User: The target is a molybdenum cofactor guanylyltransferase from Bacillaceae: MKIIGIVLAGGMSRRFGRPKAFVVYKEKYFYEWAKEVLRSNTDELVIVSHPDLKKEFERNGEEHIEEDAAPFQGKGPLAGIYTVMKAYEGEWYGVLPCDTPKMTPLIIKKMKDFITEDVEAVVPIINGKYQPLIAMYHKRTESIIGERLAEGDYRVSSLLDRCRVRWVTEKELEVDGEEFENINDETAFQSLLDDGER
The starting design is an 88-residue minibinder: SEKLKRYERALADYEEQTRILRELLDLIENGTDEEKNEFYKRYPSYGYYFGPSSGSSSSEIASQIRKLLPYYERDYERLKKAYEELKQ

Modelled complex:
Amino acid sequence: MKIIGIVLAGGMSRRFGRPKAFVVYKEKYFYEWAKEVLRSNTDELVIVSHPDLKKEFERNGEEHIEEDAAPFQGKGPLAGIYTVMKAYEGEWYGVLPCDTPKMTPLIIKKMKDFITEDVEAVVPIINGKYQPLIAMYHKRTESIIGERLAEGDYRVSSLLDRCRVRWVTEKELEVDGEEFENINDETAFQSLLDDGER
Amino acid sequence: SEKLKRYERALADYEEQTRILRELLDLIENGTDEEKNEFYKRYPSYGYYFGPSSGSSSSEIASQIRKLLPYYERDYERLKKAYEELKQ
């Protein structure tokens, strides 16, 4: 089973006021932590980048960088996943955003245990909230994604309504759920740093 | 060691980002339109957050930068402290 890891690093949210991918936590960028989380559970890693960040990734030695394919540039994470599926041949695709720095390789490993022949996606539901960007997608979903994008529907929920999903709870993953916390603004990041000091 | 080199890179990155933000703040207050245009050509991602495409006025951009700089300095000092402790 060949698994391609996808680091979603194209986010340019104004709420944070800087590119999340290059926020430094301890001694690594957020995107580097995401790569480490995926690395042991995937055969190849791909970074989905905003065009304005591509040279910065290249300066750090990254070789597998994709931007959203035309005509879907800037249309969100579904476009990024689609671009990687078209460019990198694999059976399954493990997706992780760079704004969940508490995520662990063990959680990704446990998600792989729920892959069966009758499912097309493995998606956590953590404390009642589904997590479609910390998830596994089968190659068969590529055509579904392509159809959604072509119809102008960029919501990940539109994909999930059209494929066979294994929903995985925090109990099944044996976690409390804090590992799924998004760091979405400066206040949350400062809290993360304060906790690391203790 | 490799961990020490990562800290050195991270510290240098904070220094560079802070320098760039201070350069932009000065250009907003004292620079010509041509100088600002050249800045955004050199640093395209800064154009997204702090440039004409941001939808913000110059005074709003300056205020945003002044708000961010203390966080950058605090983050740098935390990182520096961890680096110095690791070196011991």
Where does it sit?

Model: Binder helix 1 lies along target V24 to Y29, helix 3 meets the M12 to P19 loop and D52, and helix 4 reaches R18 and the target helix running from E186 to E197. Every structure and binding effect here is computed, not measured.

User: The first design is F50->Y + L68->I + D75->Q. By your best estimate, does it strengthen, weaken or preserve binding?

Model: Preserves it, by this estimate. Y50 settles against target G17, while I68 loses a faint contact there. Q75 gives up a salt bridge to target R18 and a hydrogen bond to Q190, but removes a negative charge near E186 and packs against F189 and L193. These changes may cancel, and the starting design remains the template.

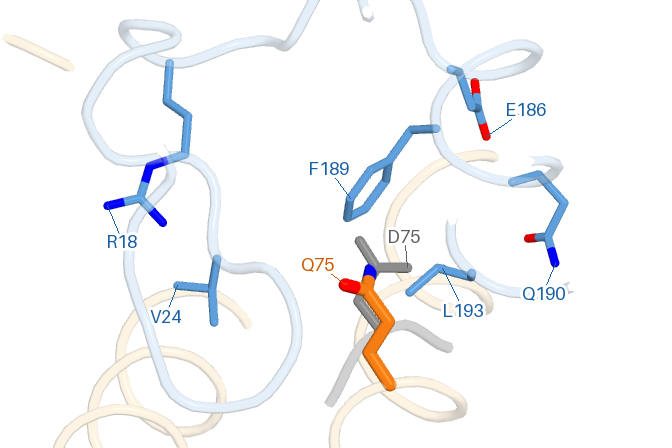
D75->Q near target R18, F189 and Q190, with the old side chain gray, the new one orange and target residues blue. Each close-up shows one of several predicted models, with close polar atoms joined by dashes; a bond that most other predictions lack is treated as absent in the text.

User: State whether Y48->H + L79->F is favourable or unfavourable.

Model: Strongly unfavourable, as predicted. In the template, Y48 hydrogen-bonds to the backbone of target M12 and lies against R14, while L79 touches target V24 and K26. The variant cannot be placed reliably, so neither mutation can be singled out.

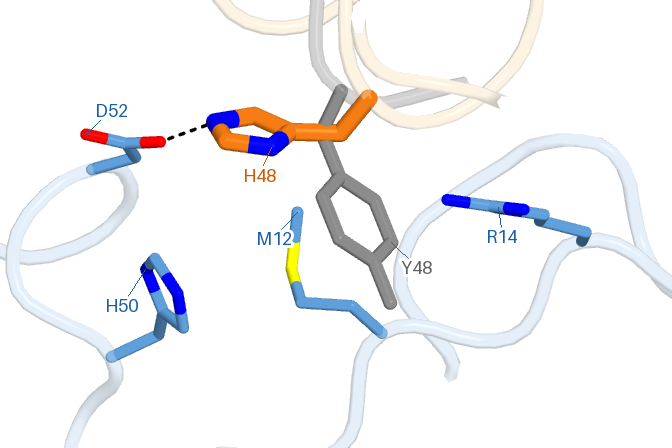
Y48->H beside target M12 and R14.

User: Is Y48->K + S56->Y predicted to strengthen or weaken binding?

Model: Predicted to weaken it greatly, with no dependable pose. Binder S56 has no lasting contact to lose. A lysine at 48 might be repelled by target R14, but that is an inference from a paired change.

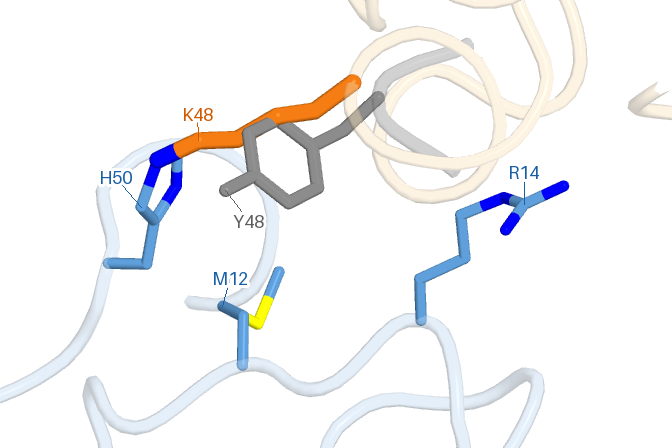
Y48->K near target M12, R14 and H50.

User: Does Y7->F + L68->I + Y72->W make the binder stick better?

Model: No, predicted binding gets worse. In the template, Y7 rests on target E27, L68 grazes F16 and G17, and Y72 leans on R18. The new pose is uncertain. I68 also appears in the neutral first design, which casts some suspicion on the lost hydroxyl at 7 or the larger ring at 72.

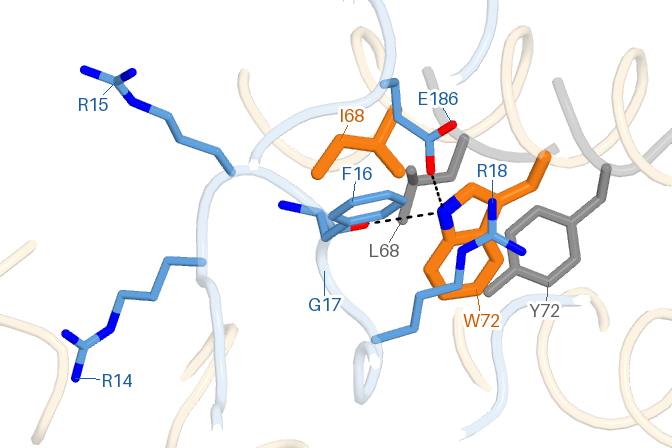
Y72->W and L68->I by target R14 to R18 and E186.

User: I only have budget for improvements. Does A10->Q + Y72->R qualify?

Model: It doesn't; expected binding goes down. A10 normally touches target V24, and Y72 touches R18. Putting arginine beside that arginine could be costly, though no trustworthy pose emerges to check this.

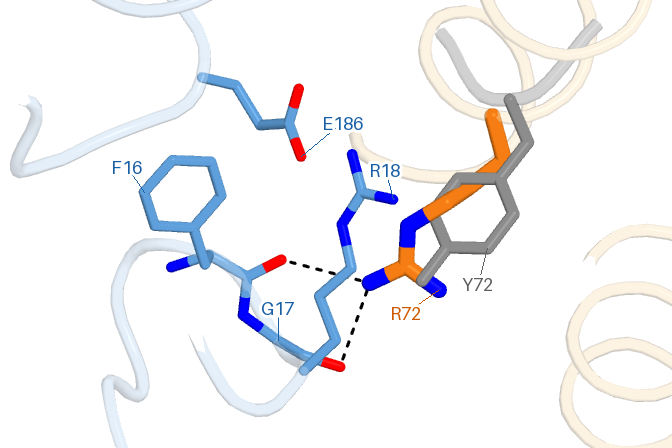
Y72->R near target F16, G17 and R18.

User: True or false: relative to the template, R6->W + Y49->D would favour binding.

Model: False; it is predicted to disfavour binding heavily. R6 lies against target E27 and K28. Y49 spreads over much of the target's M12 to P19 loop and hydrogen-bonds to the R18 backbone. A short, charged aspartate probably cannot replace that broad ring, but the pose is unresolved and W6 may contribute.

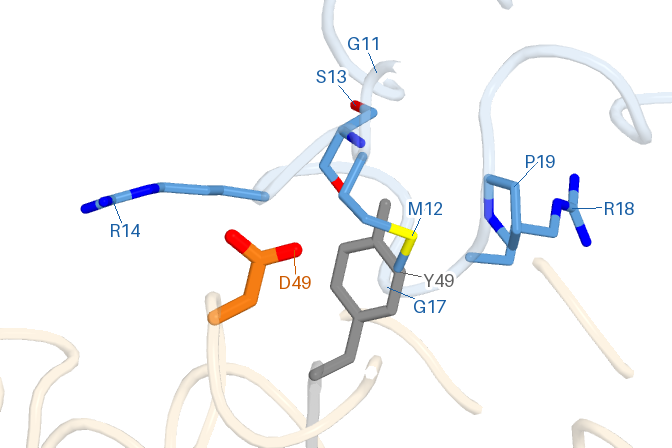
Y49->D at the target loop from G11 to P19.

User: What is your estimate for R6->Q + L68->P?

Model: It weakens binding, by this estimate, and leaves the placement unclear. Q6 removes a positive charge near target K28 but could lose contact with E27. L68 only skims the target, yet proline there may distort binder helix 4.

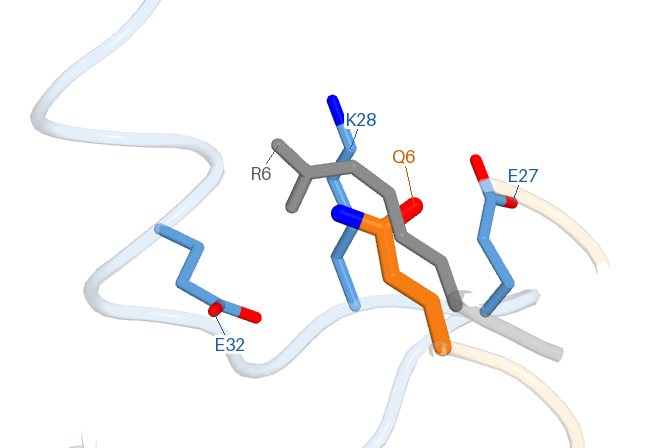
R6->Q beside target E27, K28 and E32.

User: Is K3->R + D13->V favourable or unfavourable?

Model: Unfavourable in the model. R3 turns a simple contact with target E27 into a salt bridge, and V13 still touches Y29 while removing a negative charge near E56. Both look helpful, so the contacts don't explain the decline.

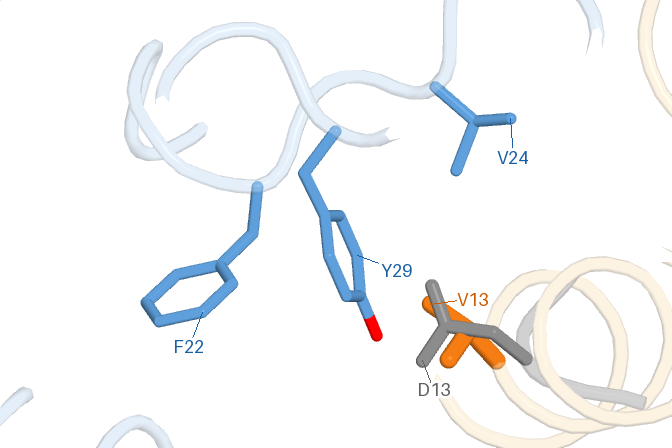
D13->V near target F22, V24 and Y29.

User: Is Q17->Y + S45->L + Y71->F predicted to strengthen or weaken binding?

Model: Predicted to strengthen it. Q17 only brushes target F22, whereas Y17 lies against R18. L45 packs against target D52 and L53, which serine hardly reaches, and F71 keeps the contacts with E186 and Q190. Binder Y48 loses its hydrogen bond to M12, while Q64 gains one to the R14 backbone. Larger side chains filling gaps plausibly help, though the credit is shared. This becomes the template.

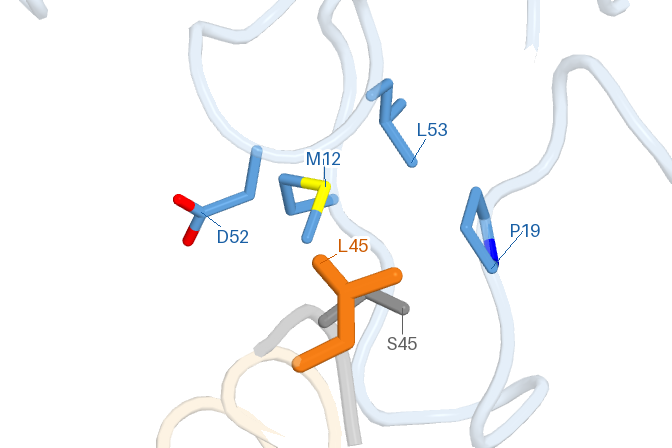
S45->L among target M12, P19, D52 and L53.

User: Does D13->T make the binder stick better?

Model: Yes, predicted binding improves greatly. In this template D13 hydrogen-bonds to target Y29; threonine keeps that bond and adds packing against V24. Binder Y17 and Y48 also pick up hydrogen bonds to the target backbone. The spot seems to suit an uncharged side chain with both a methyl and a hydroxyl. Valine lacks the hydroxyl, though it comes paired with another mutation on the earlier template. T13 is carried forward.

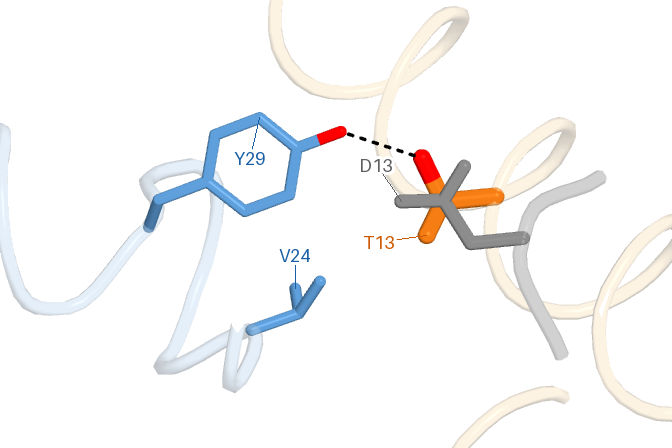
D13->T beside target V24 and Y29.

User: Does Y48->S qualify as an improvement?

Model: It doesn't; computed binding is flat. Serine gives up the tyrosine's contacts with target M12 and R14, while binder helix 1 gains packing on V24, Y29 and P19. The ring thus looks dispensable in this template, so its loss alone may not explain the earlier histidine and lysine designs. The template keeps Y48.

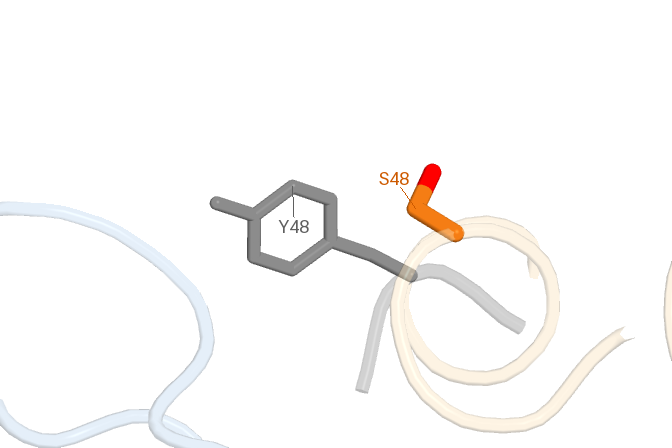
Y48->S, with the old binder laid onto the new pose and no target residue close enough to draw.

User: True or false: A10->F + D75->Q would favour binding.

Model: True, as predicted. Alanine scarcely reaches the target, while F10 covers V24, E27 and Y29. Q75 keeps the hydrogen bond to target Q190, adds packing on L193 and removes the charge near E186. The pose shifts: binder K3 forms a salt bridge with E27, and R6 replaces R9 as the partner of E32. Better coverage and less repulsion may both help, and both mutations join the template.

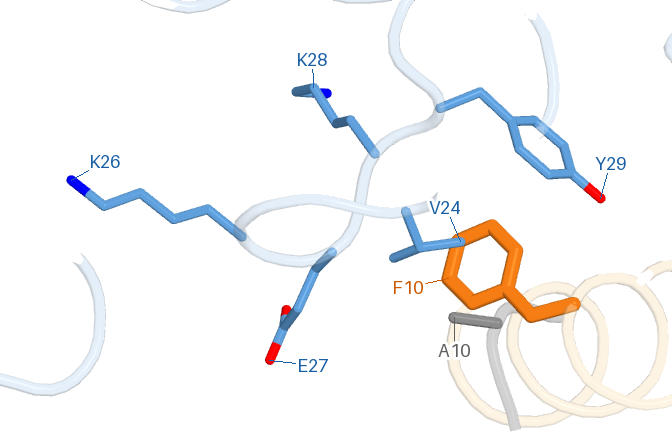
A10->F against target V24, E27 and Y29.

User: Does Y43->H + S56->Y + K81->R strengthen, weaken or preserve binding?

Model: Preserves it, by this estimate. Y56 exchanges serine's hydrogen bond to target R14 for packing on the same residue, apparently an even trade. Binder position 43 still only grazes D52, and 81 stays off the interface. The template is unchanged.

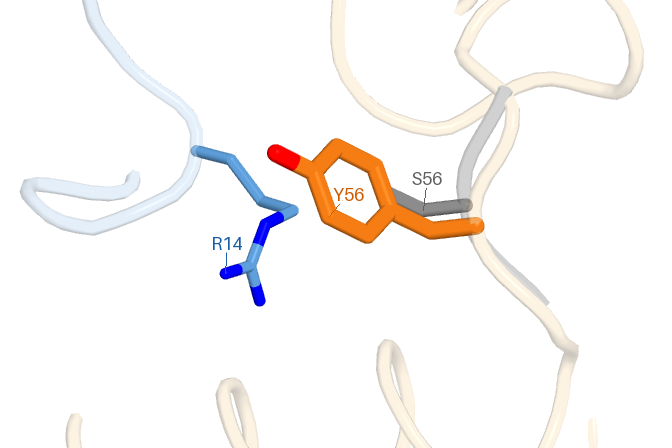
S56->Y beside target R14.

User: State whether F50->Y + Y72->N is favourable or unfavourable.

Model: Neither; the prediction looks neutral. Y50 keeps its packing on target M12 and R14, loses G17 and adds a hydrogen bond to the R14 backbone. N72 retains the hydrogen bond to the F16 backbone but gives up the ring's contacts with R18 and F189. Gains may offset losses, and neither mutation is kept.

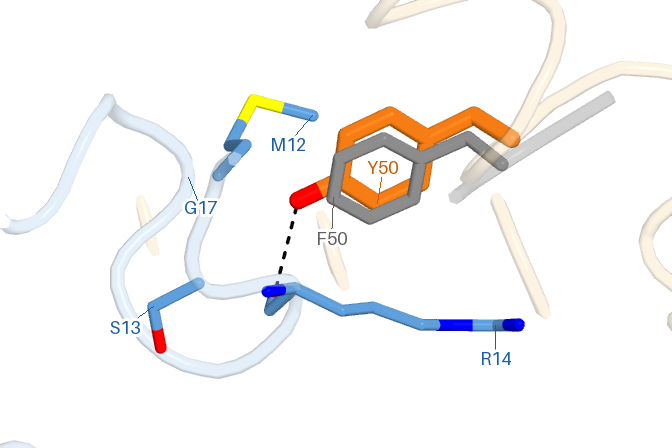
F50->Y near target M12, S13, R14 and G17.

User: Is F10->M + L21->Q + P44->R predicted to strengthen or weaken binding?

Model: Neither; predicted binding stays about the same. M10 still covers target V24 and Y29 but loses E27. Q21 replaces packing on G17 with hydrogen bonds to its backbone and to R18, and R44 turns a contact with D52 into a salt bridge. Exposed polar contacts compete with water, which may limit their value. The template stands.

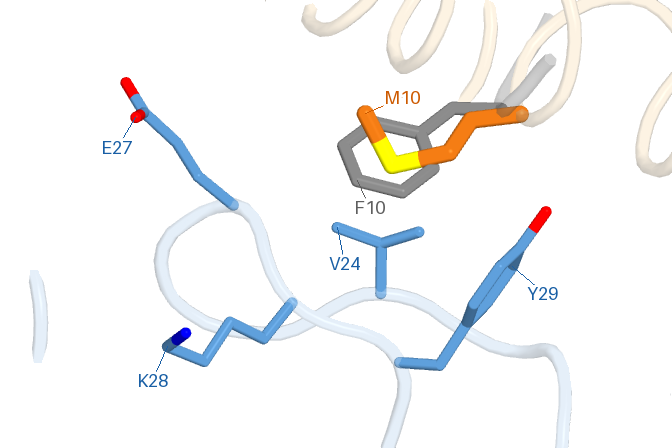
F10->M near target V24, E27 and Y29.

User: Does S56->Y + S63->A make the binder stick better?

Model: No, predicted binding stays roughly where it was. Y56 again swaps a hydrogen bond for packing on target R14, and binder position 63 has no stable contact before or after. Neither is adopted.

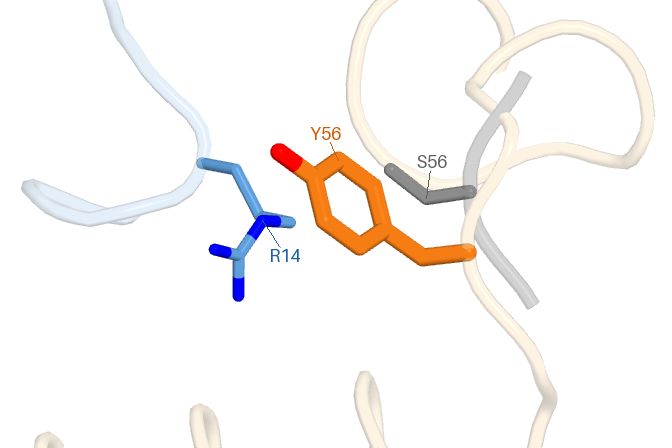
S56->Y against target R14.

User: Which design is best overall, and what does this target want?

Model: The best carries A10->F + D13->T + Q17->Y + S45->L + Y71->F + D75->Q. It has a confidently modelled interface and is predicted to bind far better than the start: SEKLKRYERFLATYEEYTRILRELLDLIENGTDEEKNEFYKRYPLYGYYFGPSSGSSSSEIASQIRKLLPFYERQYERLKKAYEELKQ

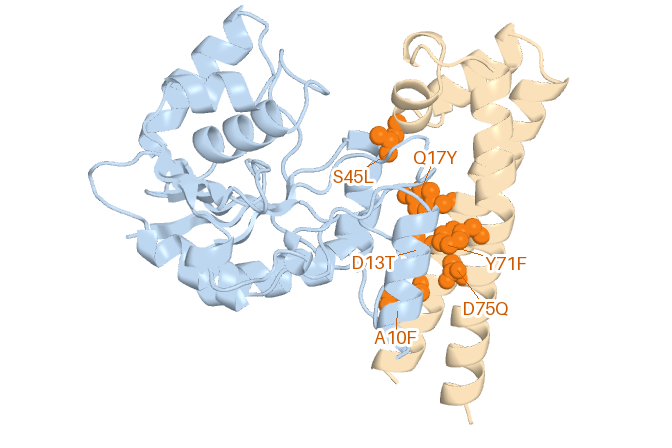
The final complex, target pale blue and binder pale orange, with side chains that differ from the start as orange spheres.

The predictions favour a sizeable hydrophobic residue at binder position 10, over target V24 and Y29, and threonine at 13, which ends up hydrogen-bonded to Y29 and E56. T13 is the only gain traced to a single mutation. Nearby, positive K3 and R6 pair with target E27 and E32.

Around the target's M12 to P19 loop, the favoured design uses aromatic Y17, Y46, Y49, F50 and Y72, with leucine at 45 reaching M12 and L53. Against the E186 to E197 helix, it places a ring at 71, neutral glutamine at 75 and positive charges at 67 and 78.

The predictions argue against aspartate at 13 and, less certainly because other mutations accompany them, aspartate at 49, proline at 68, lysine or histidine at 48, and arginine or tryptophan at 72. The changes at 43, 56, 63 and 81 bring no predicted gain, and extra salt bridges do not guarantee one.